Target, a BrnT family toxin from an Anaerolineales bacterium: MEFEWDEQKAQGNILKHRIHFRQVIPAFFDPFRLEYADPEQSEERIRLIGQVQGRIVFVVYTWRGDAVRIISARKATKDEREKYNAG

Starting antibody Fv: VH: QVQLVQSGAEVKKPGASVKVSCKASGYLALVPLIHWVRQAPGQGLEWMGRIDVGVNLTKYAPRLQDRVTMTRDTSTSTVYMELSSLRSEDTAVYYCASAWEGRYYWGQGTTVTVSS VL: DVVMTQSPLSLPVTLGQPASISCKSSQSLVDSNGRNYLNWFQQRPGQSPRRLIYQASIRVPGVPDRFSGSGSGTDFTLKISRVEAEDVGVYYCLQSFYDPYLFGQGTRLEIK

Predicted structure:
Amino acid sequence: MEFEWDEQKAQGNILKHRIHFRQVIPAFFDPFRLEYADPEQSEERIRLIGQVQGRIVFVVYTWRGDAVRIISARKATKDEREKYNAG
Amino acid sequence: QVQLVQSGAEVKKPGASVKVSCKASGYLALVPLIHWVRQAPGQGLEWMGRIDVGVNLTKYAPRLQDRVTMTRDTSTSTVYMELSSLRSEDTAVYYCASAWEGRYYWGQGTTVTVSS
Amino acid sequence: DVVMTQSPLSLPVTLGQPASISCKSSQSLVDSNGRNYLNWFQQRPGQSPRRLIYQASIRVPGVPDRFSGSGSGTDFTLKISRVEAEDVGVYYCLQSFYDPYLFGQGTRLEIK
Repeated sequence: MEFEWDEQKAQGNILKHRIHFRQVIPAFFDPFRLEYADPEQSEERIRLIGQVQGRIVFVVYTWRGDAVRIISARKATKDEREKYNAG
Repeated sequence: QVQLVQSGAEVKKPGASVKVSCKASGYLALVPLIHWVRQAPGQGLEWMGRIDVGVNLTKYAPRLQDRVTMTRDTSTSTVYMELSSLRSEDTAVYYCASAWEGRYYWGQGTTVTVSS
Repeated sequence: DVVMTQSPLSLPVTLGQPASISCKSSQSLVDSNGRNYLNWFQQRPGQSPRRLIYQASIRVPGVPDRFSGSGSGTDFTLKISRVEAEDVGVYYCLQSFYDPYLFGQGTRLEIK
């Protein structure tokens, strides 16, 4: 699976959330991750709740060809962690 | 094993439907995009559509969208392609395909023959 | 819909000589970050296709370095620096920028 992002957005994500997009890549291989589409966006954005080394992250991405384009990444909220743990 | 394994050959009459399965194993079971591509005898490749198995979203080629349906069974890492109202020009080898680390992995192909 | 045009459709080549295949798109395949969503596939006789090149110029691991891709936007080229007997088959370009994905018509490479 191929990953890409806008470098300016990746830098902004570090400033805002202290997470680089590269650091969330393992969440895409979490067998217990949750994914769902966002029907309110004109672009087909996908939301992912997954684990990286014991931390639960929330990732927004879209497809660009066969590549995953990461748009944003942050720590999961309490409600999002509860969704992940309920499974 | 890292592979896509498809169901066996089918012989159908015009007007019938066919449903081809594609099971992903190994790392391919983690890849959510599965494409379907067909090739009529002696002809080029035709992209039929894709399914995102993670969120159950499909995109179909406009030429086929009225006749093609793609579905998933996440518990078995299997996708299905169903083509209805078959015609003789639908005679082809049908492939599923998925991308991993720059490489495209293809199923072995399923021959569908439509004859009267 | 995007139109993908390959040329030539038939390419007889002498062993050890170079080969060049053109693929043209009716619409630009480059995104705002400079990535080109153009792929090259090879299909040997009796086999499933395999990807050789993605993003116009990136060689898939394990593909011999005699294969190279170039071009941007609408005009793309696949080159084989020295054709070998195992290179016989049909070569397809594929655009993956717009839906629907569309293959070129194919170029049949044969040893003359």

The site lay mostly on strands and loops: the N-terminal stretch from M1 to D6, a surface around E35, Y36 and I46, and the segment from W63 to R69, with F29 contributed by a helix. Binder residues carry VH or VL, unprefixed residues are the target's, and numbering is sequential along each chain.

At the start, VH covered the hydrophobic M1, F29 and W63 and hydrogen-bonded to D66, while VL faced the charged E4, R64 and R69. All structures and outcomes here were computed from models of the interface, not measured.

## Trial 1

With VH E101M and VL Y101R, predicted binding was essentially unchanged. The arginine kept the tyrosine's contact with G65, including the hydrogen bond to its backbone, and added a salt bridge to D66. VH residue 101 stayed peripheral, grazing M1 and E2 as glutamate and only M1 as methionine. The extra charge pair brought no net gain, and the starting design remained the running best.

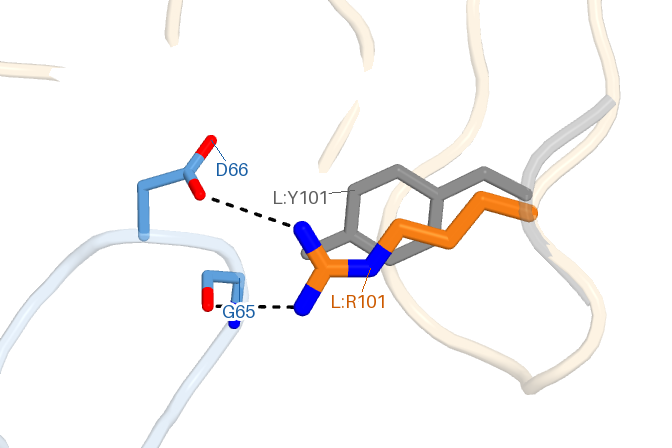
VL Y101R beside G65 and D66, with the old side chain in gray, the new one in orange and target residues in blue. In every panel, a dashed line is a polar contact in that particular model; the description keeps to bonds found in a majority of the models.

## Trial 2

VH L57F and VL D31R together gave much lower predicted affinity. The variant could not be placed reliably on the target. VL D31 had formed a salt bridge with R69, so although arginine might suit nearby E4, it would turn that attraction into repulsion. This seems the likelier cause, since VH L57 had only brushed A37.

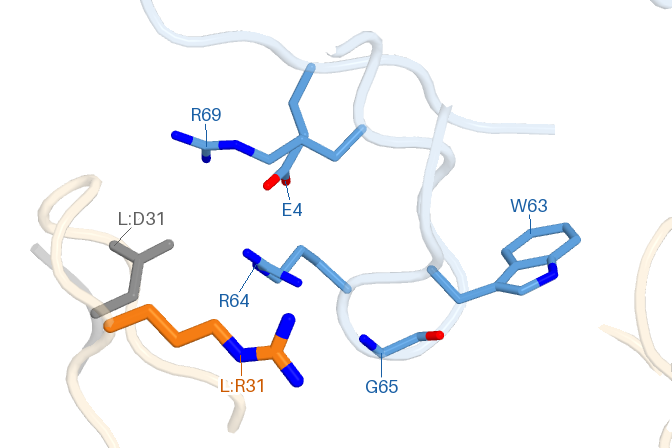
VL D31R, superposed on the earlier pose, with E4, W63, R64 and R69.

## Trial 3

The variant carrying VH V55Y and VL Y37M was predicted to bind far more weakly. No dependable complex emerged. VH V55 had nestled against E35, Y36 and I46, where a tyrosine may be too large. VL Y37 had rested on R64 and hydrogen-bonded to E4, a bond methionine cannot replace.

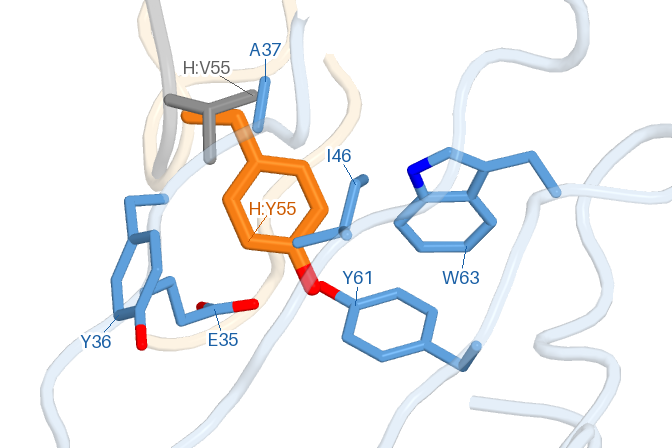
VH V55Y, superposed on the earlier pose, with E35, Y36, I46 and W63.

## Trial 4

Pairing VH Y104L with VL Y101V sharply reduced predicted binding. The two tyrosines had gripped the same loop, VH Y104 bonding to D66 and VL Y101 to the G65 backbone. Smaller aliphatic side chains can make neither hydrogen bond, which may be why the model found no convincing arrangement.

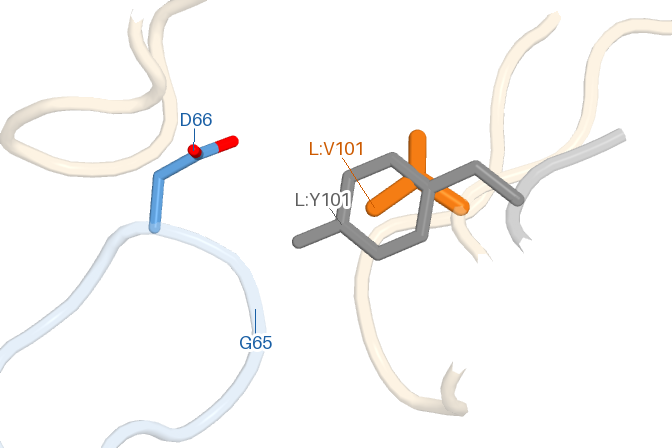
VL Y101V, superposed on the earlier pose, with G65 and D66.

## Trial 5

For VL N33E with VL Y101L, predicted affinity was lower. The asparagine had been at the fringe of D6 and R69; glutamate reached R69 for a salt bridge but also pressed against the like-charged D6. The leucine lost hold of G65, and the bond from VH H35 to D66 disappeared. New contacts elsewhere with M1, E4 and P31 did not compensate. Tyrosine and arginine had both bonded to G65, suggesting that VL position 101 prefers a long hydrogen-bond donor.

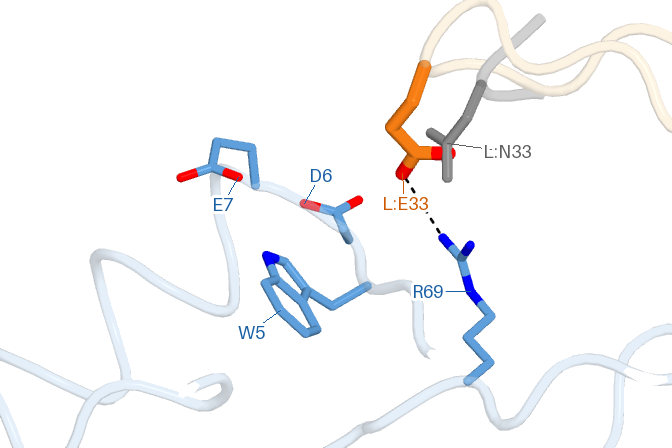
VL N33E with W5, D6, E7 and R69.

## Trial 6

VH P32Y and VL Y98H left predicted binding greatly reduced. The binding mode became uncertain. VH P32 had sat against M1 and W63, whereas VL Y98 had no consistent contact. Replacing a compact, rigid proline with tyrosine could both crowd the patch and reshape CDR-H1, making it the more natural suspect.

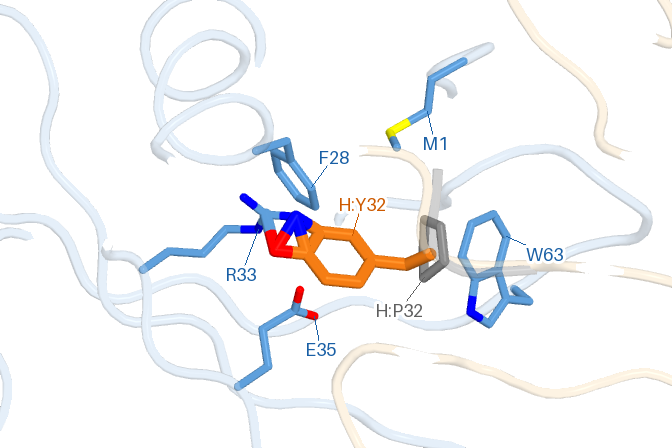
VH P32Y with M1, F28, R33, E35 and W63.

## Trial 7

Predicted affinity with VH E101K and VH Y104E was far lower. The model did not settle on a complex. Glutamate at VH 104 would put a negative charge where the tyrosine had lain against D66 and donated a hydrogen bond. Lysine near E2 looks reasonable electrostatically, but its own effect could not be separated.

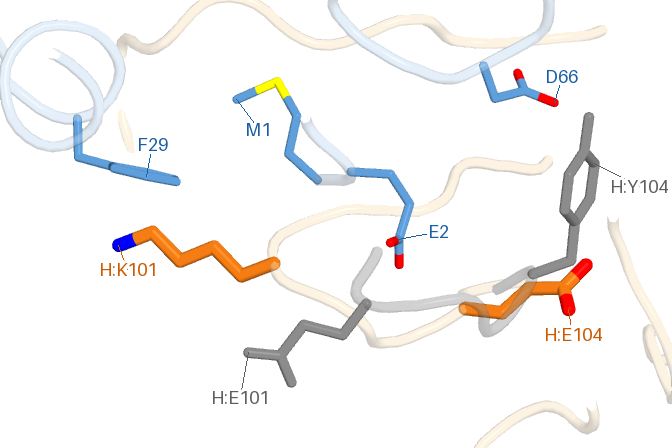
VH E101K and VH Y104E, superposed on the earlier pose, with M1, E2, F29 and D66.

## Trial 8

Combining VH L30I and VL N33K gave a variant predicted to bind much more weakly. Its position on the target was poorly defined. VH L30 had leaned on F29 and bonded through its backbone to R33, and branching at the beta carbon might disturb that geometry. The lysine, though near D6, would also approach the positive R69.

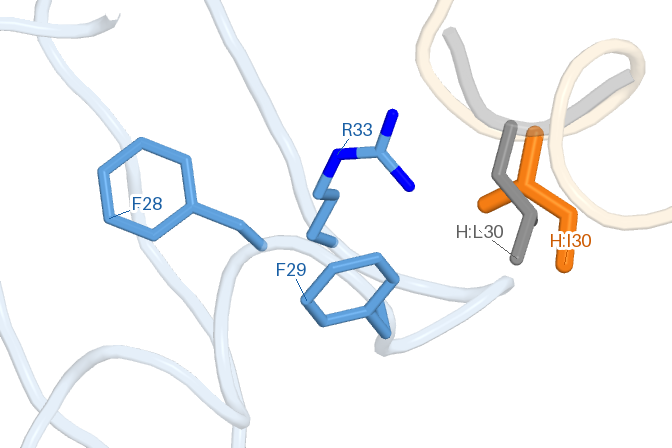
VH L30I with F28, F29 and R33.

## Trial 9

After VH L33T and VL R35M, predicted binding fell steeply. No trustworthy complex was modelled. Threonine offers less hydrophobic surface to W63 than the leucine had. Methionine would relieve the repulsion between VL R35 and R69, but at the price of the arginine's salt bridge to E4.

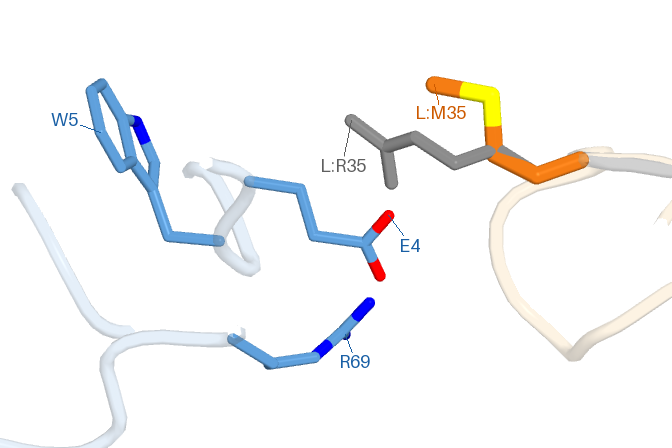
VL R35M, superposed on the earlier pose, with E4, W5 and R69.

## Trial 10

With VH G54S and VH A99S, predicted binding was improved. The glycine had scarcely reached E35, whereas serine hydrogen-bonded to both R33 and E35. At VH 99, serine kept the alanine's contact with D66 and added a hydrogen bond to E2. Elsewhere VL N33 settled against D6, and VH L30 lost its backbone bond to R33.

A small hydroxyl can reach a charged neighbour while adding little bulk, which plausibly explains the gain, though neither serine was tested alone. Both were carried forward in the new running best.

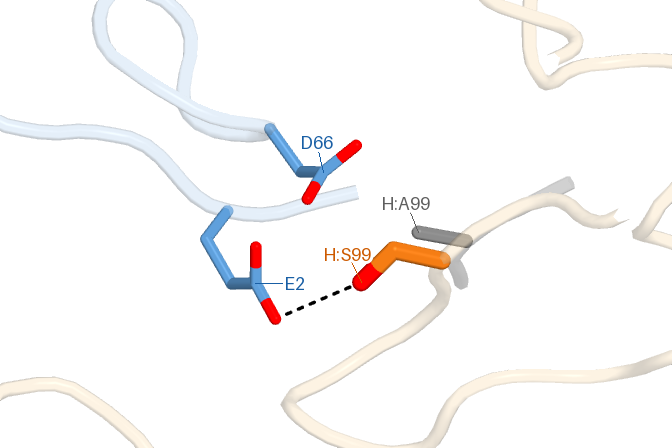
VH A99S with E2 and D66.

## Trial 11

Adding VH K59F and VL S96Y made predicted affinity much lower. The model no longer docked the Fv convincingly. In the running best, VH K59 formed a salt bridge with E44, which phenylalanine cannot do. VL S96 made a backbone-to-backbone bond with G65, and such a close approach may leave no room for tyrosine.

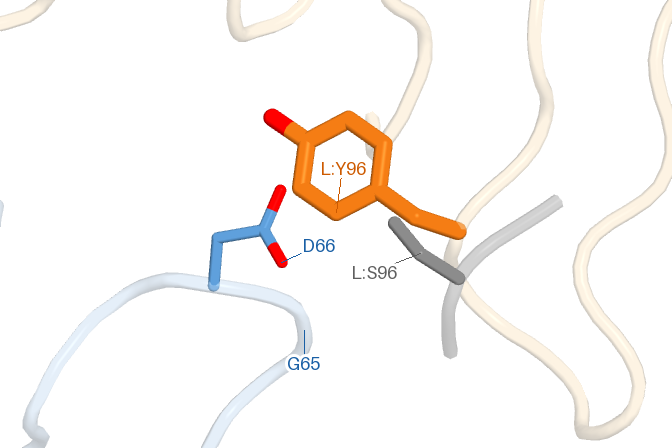
VL S96Y with G65 and D66.

## Trial 12

The double mutant VH A29F and VH L30W was predicted to bind more weakly. Locally, contact increased: the phenylalanine met P31 and made a backbone bond to R33 where alanine had been idle, and the tryptophan touched M1 as well as F29. However, VH W100 left F29, VH G102 lost its bond to E2, and VL N33 exchanged its bond to R69 for one to the W5 backbone. The combined bulk in CDR-H1 may have displaced CDR-H3.

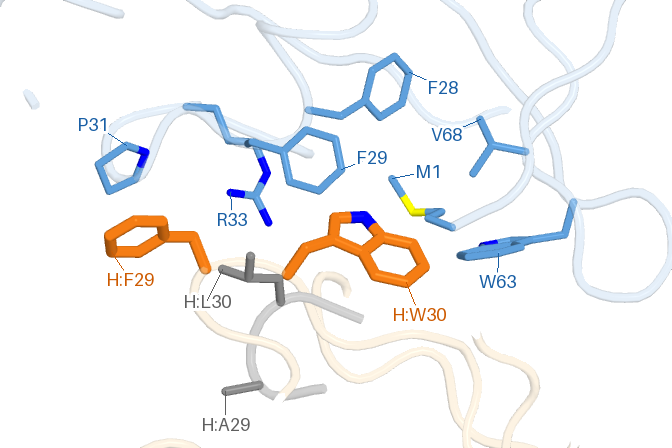
VH L30W and VH A29F with M1, F29, P31, R33 and W63.

## Trial 13

VH A29V with VL A56G reduced predicted binding. Neither position made lasting contact before or after. VL N33 lost its interactions with D6 and R69 while VH L57 gained contact with E44, so any effect was presumably indirect; the contacts do not show how it arose.

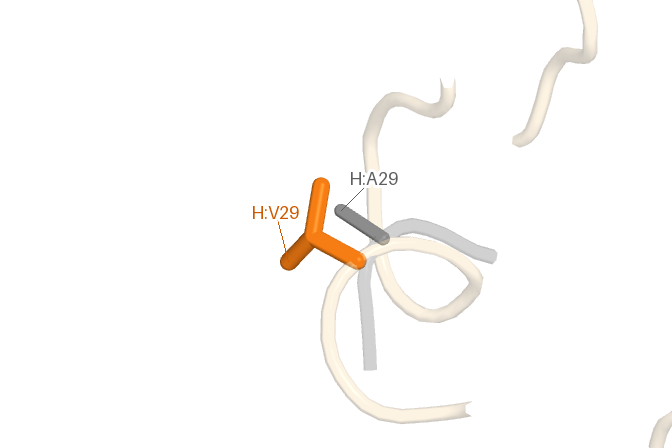
VH A29V, with no target residue close enough to be drawn.

## Trial 14

When VH Y104E was combined with VL R35K, predicted affinity was far lower. The complex was too uncertain to interpret. As in trial 7, glutamate would face the like-charged D66 in place of the tyrosine's hydrogen bond. Lysine preserves the charge that paired VL R35 with E4, but lacks the broad guanidinium group and may also have contributed.

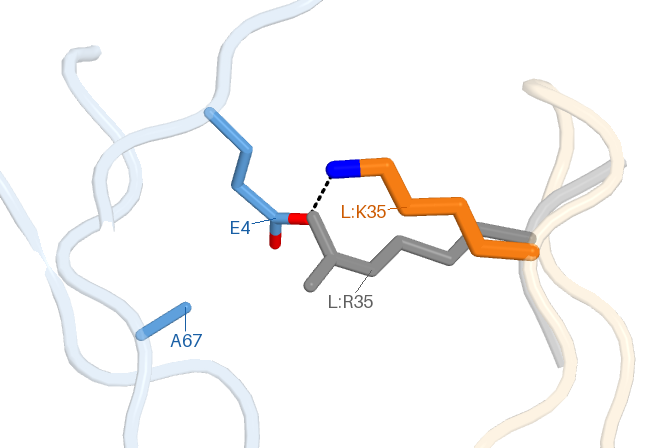
VL R35K with E4 and A67.

## Trial 15

VH L30S and VH L33F caused a large drop in predicted binding. No credible binding mode remained. Serine would withdraw the leucine's hydrophobic cover from F29, and phenylalanine might be too bulky against W63. Together with trial 9, this hints that VH position 33 needs a close fit, although both replacements came with a second mutation.

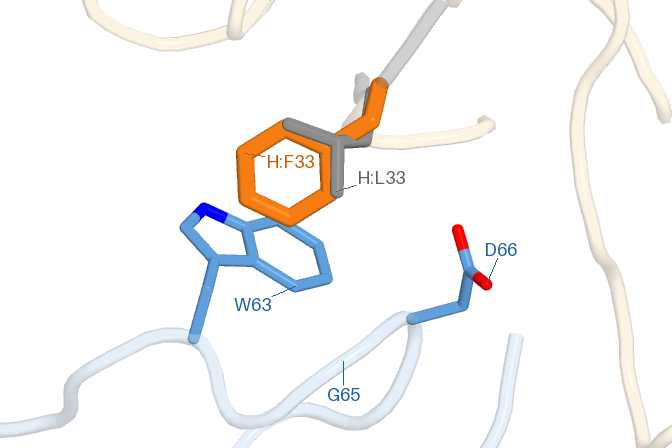
VH L33F, superposed on the earlier pose, with W63, G65 and D66.

## Trial 16

With VH L30W and VL N33D, the Fv was predicted to bind more tightly. The tryptophan kept the leucine's contact with F29 and extended to P31, this time with alanine beside it at VH 29. The asparagine had hydrogen-bonded to D6 and R69; aspartate gave up D6 and formed a salt bridge with R69, despite lying near E4. Being shorter than the glutamate of trial 5, it may reach R69 without crowding D6. Both mutations entered the running best, their individual contributions unresolved.

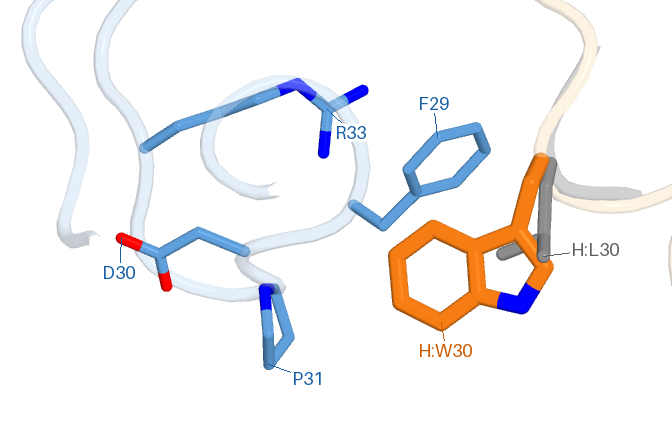
VH L30W with F29, D30, P31 and R33.

## Trial 17

Introducing VH S99K and VH Y104F greatly reduced predicted binding. The Fv had no well-defined placement. VH S99 had fitted against D66 while bonding to E2 and the M1 backbone, and lysine may be too long for that space despite its complementary charge. Phenylalanine keeps the ring of VH Y104 but removes the hydroxyl that can bond to D66.

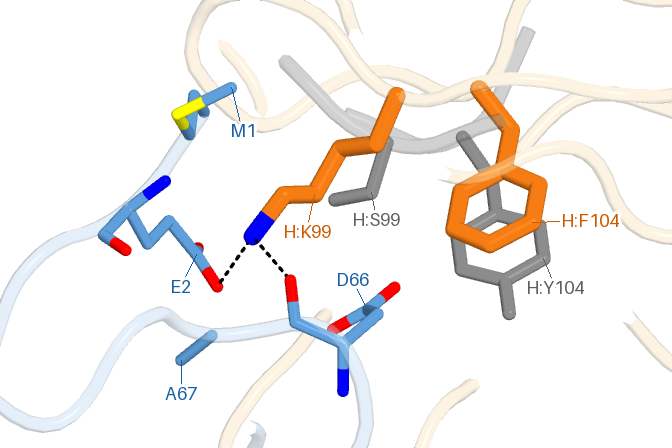
VH S99K and VH Y104F with M1, E2, D66 and A67.

## Trial 18

For VH W30L together with VL Y98H, predicted affinity was higher. The restored leucine kept F29 and gave up P31, while histidine, like the tyrosine before it, made no persistent contact. The gains were elsewhere: VL R35 bonded to the W5 backbone, and the backbone bond between VL S96 and G65 was present again. A subtle adjustment of the loops is possible, but the contacts do not identify which mutation was responsible.

This became the running best. It showed that tryptophan at VH 30 was dispensable, and strengthened the suspicion that VH P32Y caused the loss in trial 6.

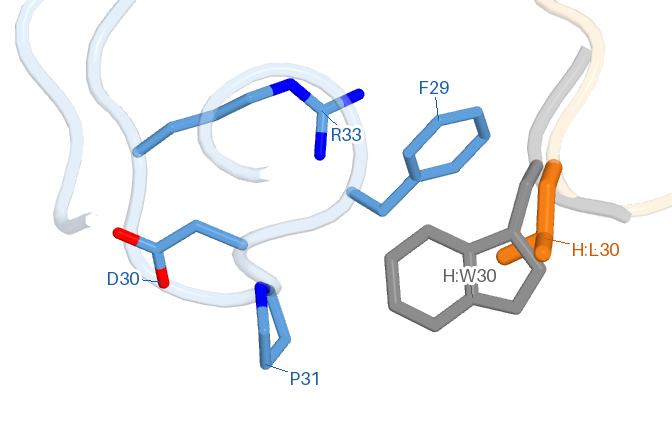
VH W30L with F29, D30, P31 and R33.

## The final design

The best design overall came from trial 18: VH: QVQLVQSGAEVKKPGASVKVSCKASGYLALVPLIHWVRQAPGQGLEWMGRIDVSVNLTKYAPRLQDRVTMTRDTSTSTVYMELSSLRSEDTAVYYCASSWEGRYYWGQGTTVTVSS VL: DVVMTQSPLSLPVTLGQPASISCKSSQSLVDSDGRNYLNWFQQRPGQSPRRLIYQASIRVPGVPDRFSGSGSGTDFTLKISRVEAEDVGVYYCLQSFHDPYLFGQGTRLEIK

It differed from the start by VH G54S, VH A99S, VL N33D and VL Y98H. Its predicted affinity was far higher, and its interface was modelled with confidence.

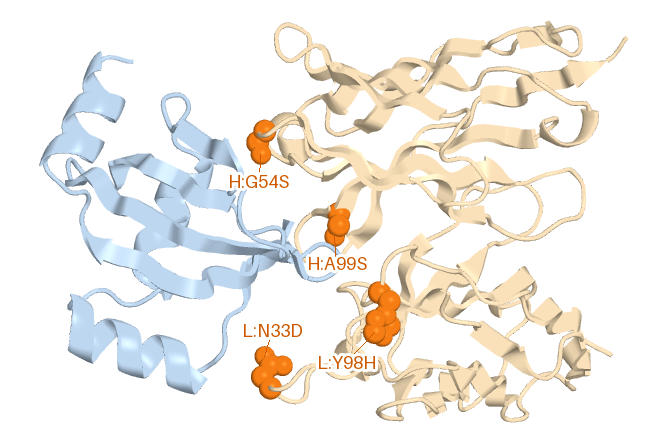
The whole final complex, with the target in pale blue, the binder in pale orange and side chains that differ from the start as orange spheres.

## What this target wants

The predictions favor well-fitted hydrophobic side chains on the nonpolar patches: VH L30 and VH W100 on F29, VH P32 and VH L33 on W63, and VH V55 against Y36 and I46. VH D52 adds a hydrogen bond to W63.

Around E2, G65 and D66, they favor hydrogen bonding from VH H35, VH S99 and VH Y104, supported by backbone bonds from CDR-H3 and VL S96. A donor at VL 101, tyrosine or arginine, also appears preferable. Serine at VH 54 accompanied a predicted gain, although its bonds were not evident in the final complex.

The charged surface is best matched residue by residue: VL D31 to R64 and R69, VL D33 to R69, VL R35 and the hydroxyl of VL Y37 to E4, VL R51 to D66, and VH K59 to E44.

The predictions argue against positive charges at VL 31 or 33, replacing VH Y104, and large side chains at VH 32, 33, 55 and 99 or VL 96. Because every trial changed two residues, these are inferences about individual positions. Additional contacts alone did not ensure tighter predicted binding; the modelled gains came when the existing hydrophobic fit and the hold on E2 and D66 were preserved.